# Designing a minibinder against a DUF86 protein

The target is a bacterial DUF86 domain-containing protein.

Target sequence: MYFVDKDKLTQKLTYLQALTDDYHESKNNQYAFERIAQMLIESSVDIGNMIIDAFILRDPGNYKDVIDILELENVITKETQQAINKTINIRKQFTYNYTALDIKAIMPMFDDALPYYKQFIKEVTTFLQQENVPVTAFGKGEN

Starting binder sequence: DKETSLKIRKALRDAFFGLEYILIFDPNLSPENAREIQSIMGQLFHLLKTYKTVDEDFLNKGAIIMKKVIGILKKVFQ

Backbone model:
């Protein structure tokens, strides 16, 4: 695909925003918290992969590399990259160790990261507006 | 350095998207020139996707591809 699918990307950014908006209330229900925390990671990486594909950035080797590429290409700041990568370090606990999640250890990590997930949304949105979008990014019928 | 590498990559991306624009929006583009544009776009795409750094090999290949970009632009806008 040679175009930025702006509608899909906007949809995913809106979803990520909703996760950050619901984060505080989610802490009242462990399953709600687990889902939102997991999806903060998955949604940000999914958005990152979409940007990598749309703007022909280099192929990532793993989840952290997606976020690293965004920082290397000045889509996001170093502080945002570092904060999100800390939460990605525990991604596998949600996938493979979900019966024994250490919520007391995990929750403060996401509390610390939450402002940077909000910042990620702002930085990506700004990049999409400030990047002189290739003329073909909004090809026929994609606006 | 990082800034130089970003500028070089951006130049190659701009070439890709410029060719893509011609491919999509030029109603007078010959089938032969369209195929050449697609080939050059594929080469730009492969280079940009597969190299982690703007090393000597990247620069050499990029220069060859950019000659092709200039060549096809001359054919299209002649």
């Amino acid at each position: 695909m040679y175009f930025v699918d702006k509608d899909k990307l906007t949809q995913k950014l809106t979803y990520l925003q909703a996760l950050t908006d619901d984060y505080h209330e989610s802490k009242n229900n462990q399953y709600a918290f687990e889902r939102i925390a997991q999806m903060l990671i998955e949604s940000s990486v999914d958005i990152g992969n979409m940007i990598i594909d749309a703007f022909i950035l280099r192929d990532p080797g793993n989840y952290k590399d997606v976020i690293d590429i965004l920082e290397l290409e000045n889509v996001i700041t170093k502080e945002t990259q570092q904060a999100i990568n800390k939460t990605i370090n525990i991604r596998k606990q949600f996938t493979y160790n979900y019966t024994a999640l250490d919520i007391k250890a995990i929750m403060p990590m996401f509390d610390d990261a939450l402002p940077y997930y909000k910042q990620f949304i702002k930085e990506v949105t700004t990049f999409l507006q400030q990047e002189n979008v290739p003329v073909t990014a909004f090809g026929k019928g994609e606006n | 350095d990082k800034e130089t590498s970003l500028k070089i990559r951006k130049a190659l991306r701009d070439a890709f998207f410029g060719l893509e624009y011609i491919l999509i929006f030029d109603p007078n583009l010959s089938p032969e020139n369209a195929r050449e544009i697609q080939s050059i776009m594929g080469q730009l795409f492969h280079l940009l996707k597969t190299y982690k750094t703007v090393d000597e090999d990247f620069l050499n290949k990029g220069a060859i591809i950019m000659k092709k970009v200039i060549g096809i632009l001359k054919k299209v806008f002649q």

Every structure and binding effect here is computed rather than measured.

## 1. L48F/Y51F

Problem: Tell me whether L48F/Y51F affects how the binder binds the target.

Solution: It seems to: predicted binding weakens, so we keep the starting design. On binder helix 2, F48 rests against target I56 as leucine does. Loop position 51 loses its hydroxyl and still only grazes target R58, while binder R9 gains a salt bridge to target E73. These contacts do not explain the decline.

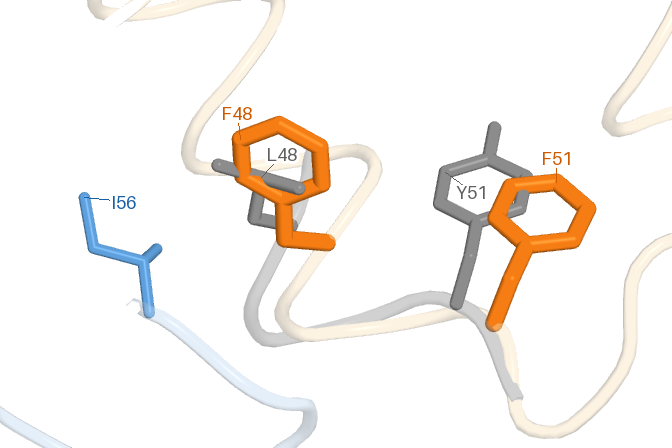
L48F/Y51F beside target I56, with old side chains gray, new ones orange and target residues blue. The close-ups each come from a single predicted structure, whose polar contacts are dashed; only those that persist from model to model count as bonds in the text.

## 2. F16L/K49R

Problem: Is complex formation favoured or disfavoured by F16L/K49R?

Solution: Disfavoured, the prediction says, and no reliable bound structure emerges. In the starting design, F16 on helix 1 lies against target I56, and K49 on helix 2 pairs with target D53 and D59. Leucine may cover I56 less well than a ring, but this mutant cannot separate the two mutations.

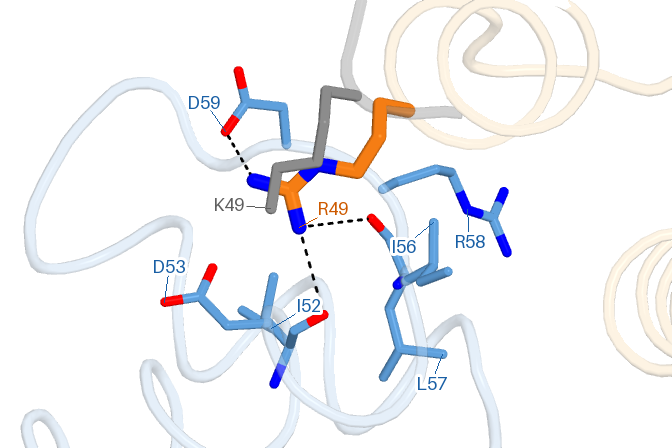
K49R near target D53, I56 and D59.

## 3. E20L/F45M

Problem: Rate E20L/F45M as positive, negative or null for affinity.

Solution: Null, most likely, so neither is kept. On helix 1, position 20 trades a hydrogen bond with target T136 for a faint touch on Y2. On helix 2, the flexible M45 retains contact with target I56 and adds Y2. Binder K49 loses its bond to the target's L57 backbone. Gains and losses may cancel.

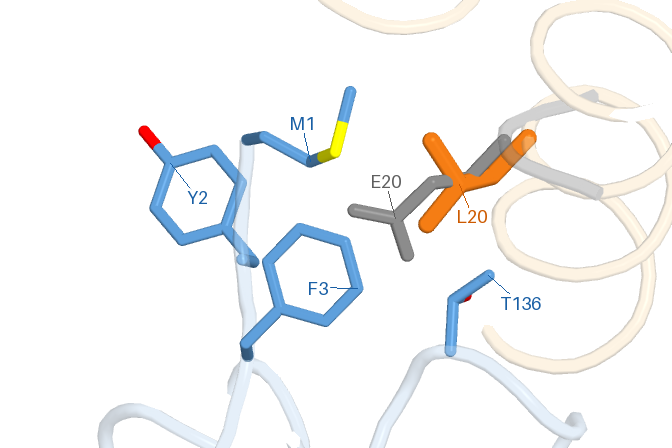
E20L near target M1, Y2, F3 and T136.

## 4. R9T/F45H

Problem: Imagine a binder that differs from the best design so far only by R9T/F45H. How would its affinity compare?

Solution: Higher, by prediction, and we carry both mutations forward. On helix 1, R9 brushes target R58 and E73, whereas T9 makes no lasting contact. H45 keeps a ring against target I56 and also reaches Y2. Binder Y51 now packs against and hydrogen-bonds to target R58 as binder K52 stops packing there, and binder L6 gains target N74. Removing a positive charge near R58 may help, though neither mutation is tested alone.

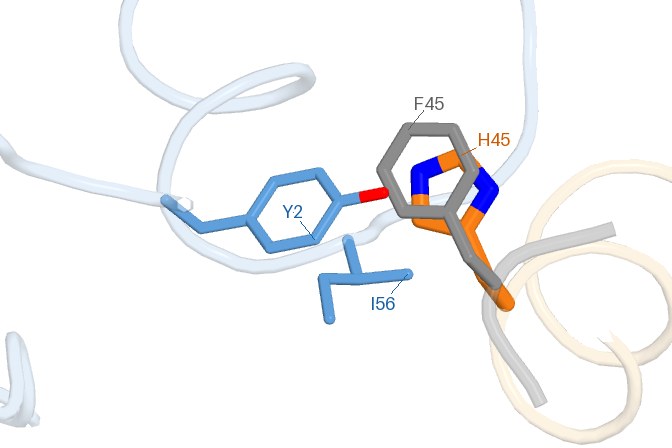
F45H beside target Y2 and I56.

## 5. F16L/Y51E

Problem: Does F16L/Y51E affect binding?

Solution: It seems to: predicted binding weakens sharply, and the binder cannot be placed with confidence. The mutant gives up the F16 ring against target I56, along with the tyrosine that lies on target R58 and hydrogen-bonds to R58 and E73. Glutamate could pair with arginine in principle, but that apparently cannot make up for the missing rings.

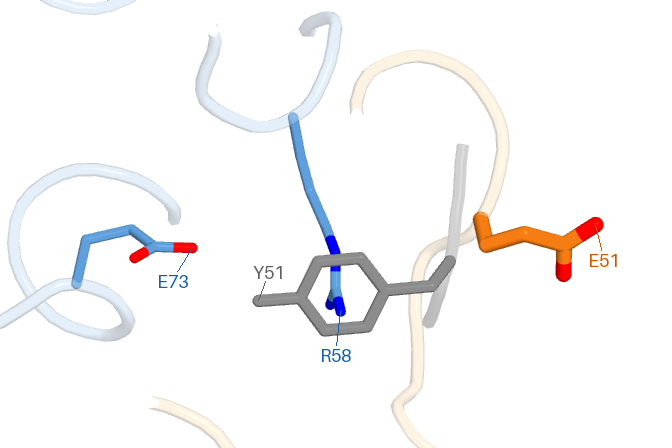
Y51E near target R58 and E73.

## 6. F16Y/K49R

Problem: Does F16Y/K49R favour or disfavour the complex?

Solution: The complex is predicted to be favoured, and this becomes the best design so far. Y16 preserves aromatic packing on target I56. R49 forms salt bridges with both target D53 and D59, where lysine in the preceding design pairs only with D59, although a bond to the I52 backbone goes. Arginine's broad charged group may span the acids better. Since K49R also appears in mutant 2, the contrast suggests that position 16 prefers a ring to leucine.

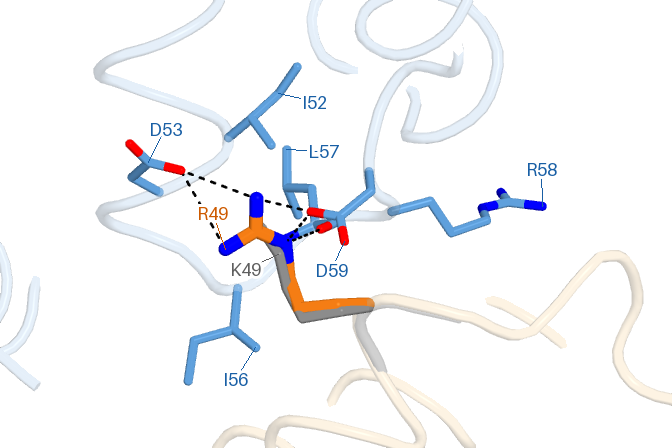
K49R among target I52, D53, L57 and D59.

## 7. S5D/K7L/E20T

Problem: Rate S5D/K7L/E20T for affinity: positive, negative or null?

Solution: Null, most likely, and we set it aside. All three sit on helix 1, where positions 5 and 7 make no steady target contact before or after. The shorter T20 keeps target M1 but loses glutamate's hydrogen bond to T136, while binder L23 picks up M1. As in mutant 3, that bond looks dispensable.

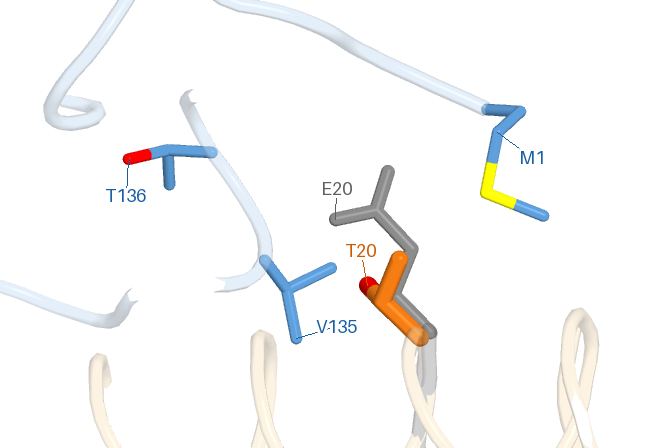
E20T near target M1, V135 and T136.

## 8. L6M/R49K

Problem: Imagine the best design so far with only L6M/R49K changed. How would its affinity compare?

Solution: Lower, according to the prediction. On helix 1, M6 keeps target N74 but loses leucine's packing on E73. K49 regains the bond to the target's I52 backbone but gives up the D53 salt bridge. This fits a preference for arginine at 49, though L6M may share the blame.

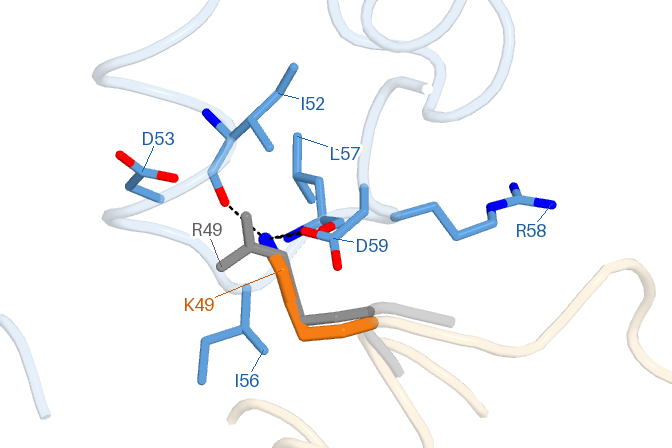
R49K near target I52, D53 and D59.

## 9. R13Q/I24V

Problem: Tell me whether R13Q/I24V changes binding.

Solution: It seems to: computed binding is far weaker, with no dependable bound arrangement. Both positions lie on helix 1, where R13 rests against target L57 and I24 only skims target T136. Losing the long, charged arginine is the likelier cause, but that is an inference from the old contacts.

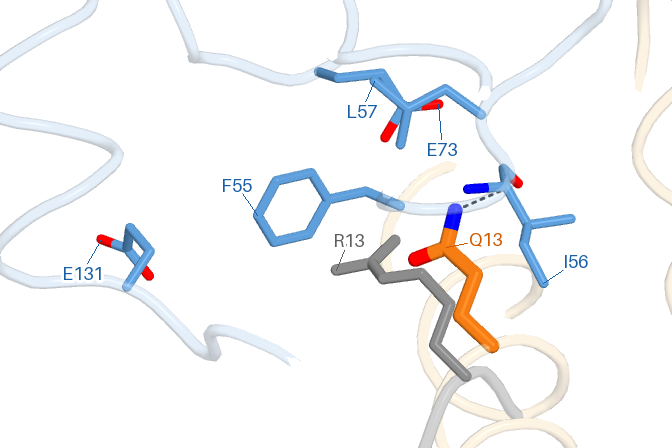
R13Q near target F55, L57, E73 and E131.

## 10. S5D/T9S/E20T

Problem: Is complex formation favoured or disfavoured by S5D/T9S/E20T?

Solution: Favoured, as modelled, and all three mutations go forward. D5 has no steady partner, S9 lightly touches target E73, and T20 exchanges target T136 for F138 while keeping M1. Threonine's methyl group may suit these nonpolar neighbours. Binder K2 also gains packing on target L72, and binder I24 on target M1. Mutant 7 shares S5D/E20T, so the difference lies in having serine at 9, retaining lysine at 7, or both.

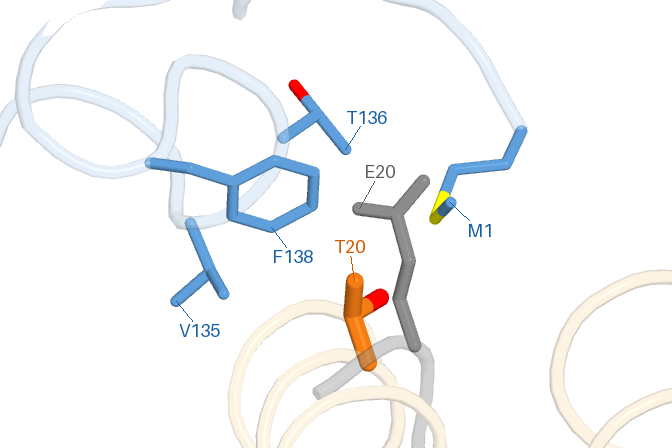
E20T with target M1, V135, T136 and F138.

## 11. Q38R/Q43E/I64T

Problem: Would you rate Q38R/Q43E/I64T positive, negative or null for affinity?

Solution: Null, most likely, and none is adopted. Binder positions 38 and 43 on helix 2, and 64 on helix 3, have no lasting contact with the target in either form. The new charges apparently find nothing there to pair with.

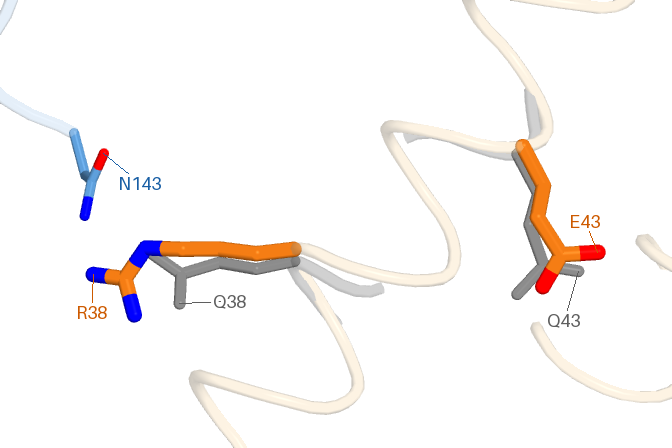
Q38R/Q43E with target N143.

## 12. I24Y/R49N

Problem: Suppose we alter the best design so far only by I24Y/R49N. How would its affinity compare?

Solution: Much lower, by prediction, and the binder's placement becomes uncertain. Asparagine is short and neutral, so it cannot reproduce the salt bridges from R49 to target D53 and D59. Tyrosine may also be too bulky where I24 fits against target M1 and F138.

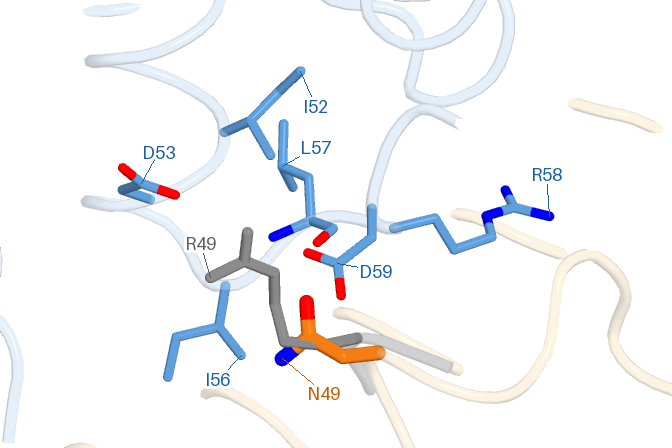
R49N overlaid on the earlier design's pose, near target D53, I56 and D59.

## 13. Q38R/I64T

Problem: Tell me whether Q38R/I64T affects binding.

Solution: It doesn't appear to: predicted binding is about the same, and the best design so far stands. Neither position engages the target before or after. Comparison with mutant 11 suggests that Q43E makes little difference either.

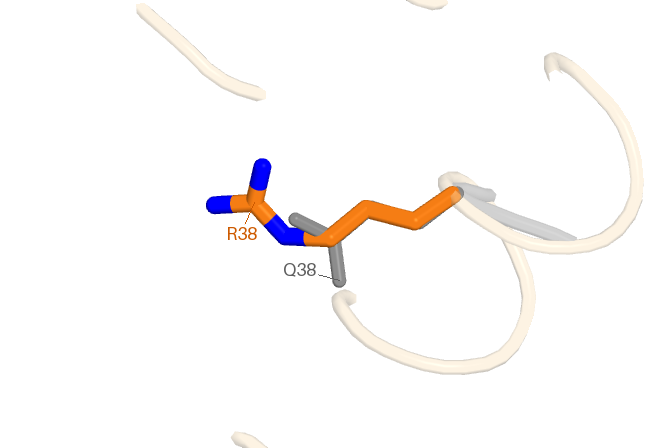
Q38R, with no target residue near enough to draw.

## 14. F17L/Y21R/R49G

Problem: Is the complex favoured or disfavoured by F17L/Y21R/R49G?

Solution: Strongly disfavoured in the prediction, which offers no trustworthy bound structure. On helix 1, F17L removes a ring that lies against target I56 and P134, while Y21R replaces a residue with no steady contact. Glycine at 49 removes the side chain that pairs with target D53 and D59, and may loosen helix 2. Several losses probably combine.

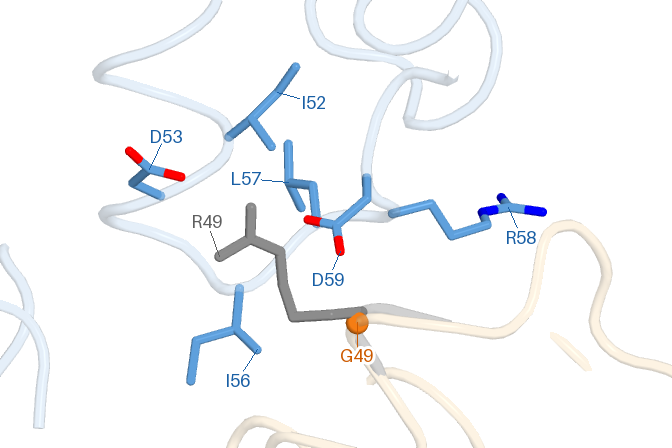
R49G superimposed on the earlier design's pose, near target D53, I56 and D59.

## 15. L48F/Y51S

Problem: Rate L48F/Y51S as positive, negative or null for affinity.

Solution: Negative, most likely, and by a wide margin, with no convincing placement on the target. Serine has a hydroxyl but lacks the reach and ring with which Y51 holds target R58. Phenylalanine may crowd the spot where L48 meets target I56. Mutant 1 also changes both positions, so their effects remain entangled.

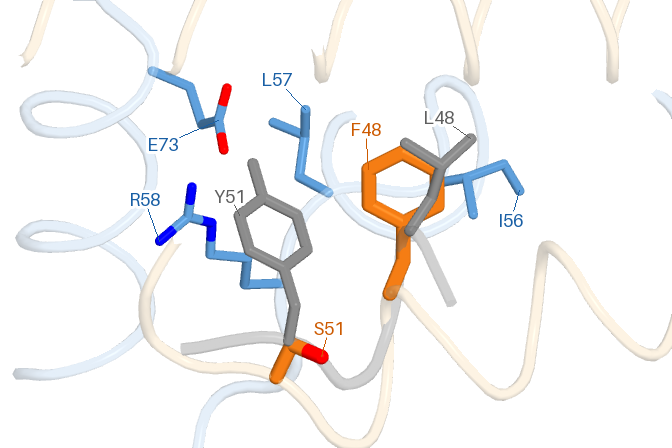
L48F/Y51S near target I56, L57, R58 and E73.

## 16. K2R/Y51I/K52L

Problem: Picture the best design so far carrying K2R/Y51I/K52L. How would its affinity compare?

Solution: Far lower, as computed. On helix 1, R2 keeps lysine's bonds to target E71 and trades L72 packing for a hydrogen bond to N74. In the loop, I51 still lies against target R58 but loses tyrosine's hydrogen bond, and L52 lacks the backbone bond that K52 makes to it. A looser hold on R58 is a plausible cause.

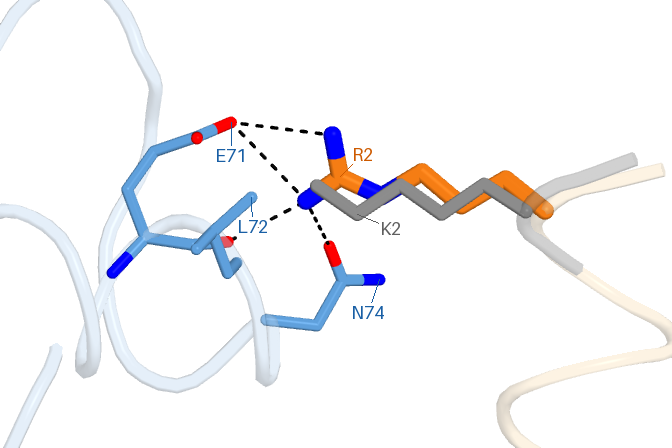
K2R beside target E71, L72 and N74.

## 17. S9R/H45K

Problem: Does S9R/H45K affect how the binder holds the target?

Solution: It seems to: modelled binding weakens. R9 presses against target R58, bringing like charges together, and binder Y51 loses both its packing and its hydrogen bond there. K45 still touches target I56, while binder I24 loses target M1. The loss at Y51 reverses what we see in mutant 4, suggesting that arginine at 9 interferes with the tyrosine, although H45K may contribute.

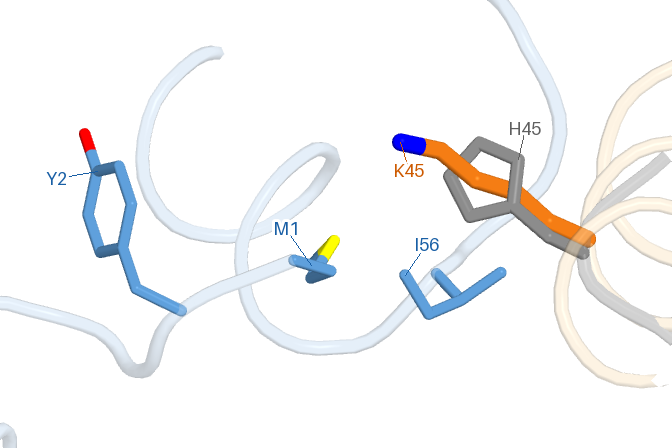
H45K near target M1, Y2 and I56.

## 18. S9R/H45K/Y51H

Problem: Is complex formation favoured or disfavoured by S9R/H45K/Y51H?

Solution: Heavily disfavoured, by prediction. R9 again crowds target R58, K45 stays on target I56, and H51 scarcely reaches R58. Binder R49 loses its bond to the target's L57 backbone. A new salt bridge from binder D5 to R58 and packing of binder F17 on target F55 do not compensate. Only Y51H separates this from mutant 17, so tyrosine appears preferable even with R9 present.

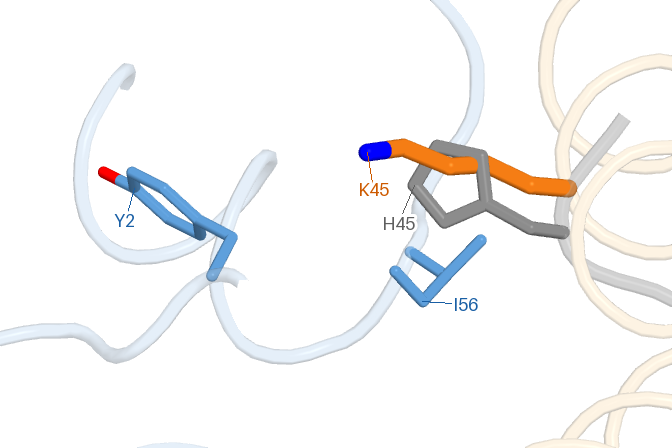
H45K beside target Y2 and I56.

## 19. H45K/Y51N

Problem: Is H45K/Y51N positive, negative or null for affinity?

Solution: Strongly negative, most likely. K45 maintains contact with target I56, but N51 only brushes target R58, losing tyrosine's packing and hydrogen bond. Binder K2, F17 and R49 gain contacts, while I24 loses target M1. Serine remains at 9, so this drop needs no charge clash there. Losing Y51 is the likelier cause, though H45K is never tested alone.

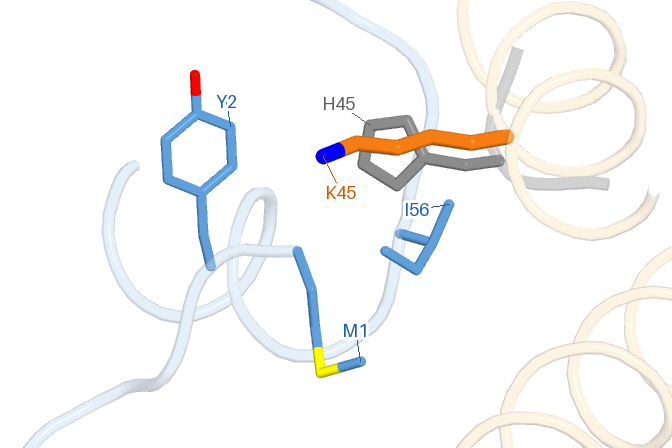
H45K with target M1, Y2 and I56.

## What this target wants from a binder

The best design overall is mutant 10, which is predicted to bind far better than the start and differs from it by S5D/R9S/F16Y/E20T/F45H/K49R.

Final sequence: DKETDLKISKALRDAYFGLTYILIFDPNLSPENAREIQSIMGQLHHLLRTYKTVDEDFLNKGAIIMKKVIGILKKVFQ

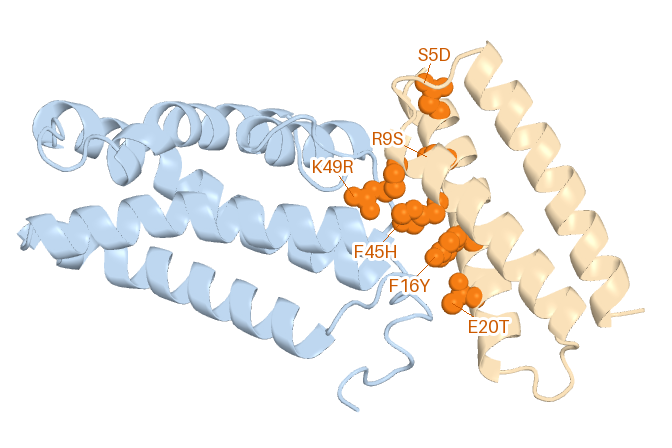
The final complex, with the target pale blue, the binder pale orange and side chains that differ from the start as orange spheres.

The predictions favour a binder that grips the target loop from I56 to D59. Binder Y16, F17, H45 and L48 surround I56, and an aromatic ring appears preferable at 16. Position 49 suits a long, positive side chain, with arginine pairing with both target D53 and D59. At 51, tyrosine offers target R58 both a ring and a hydrogen bond, apparently helped by a small, neutral residue at 9.

Around this centre, binder K2 pairs with target E71, binder L6 lies against target E73 and N74, and binder R13 reaches target L57 and the F55 backbone. Binder T20, I24 and F25 meet the nonpolar patch formed by target M1 and F138.

The predictions disfavour mutants that replace Y51, shorten R49 or R13, put leucine at 16, or bring arginine at 9 close to target R58, while the mutations tried at 38, 43 and 64 make little difference. Because every mutant combines mutations, most of these preferences are inferences about individual positions.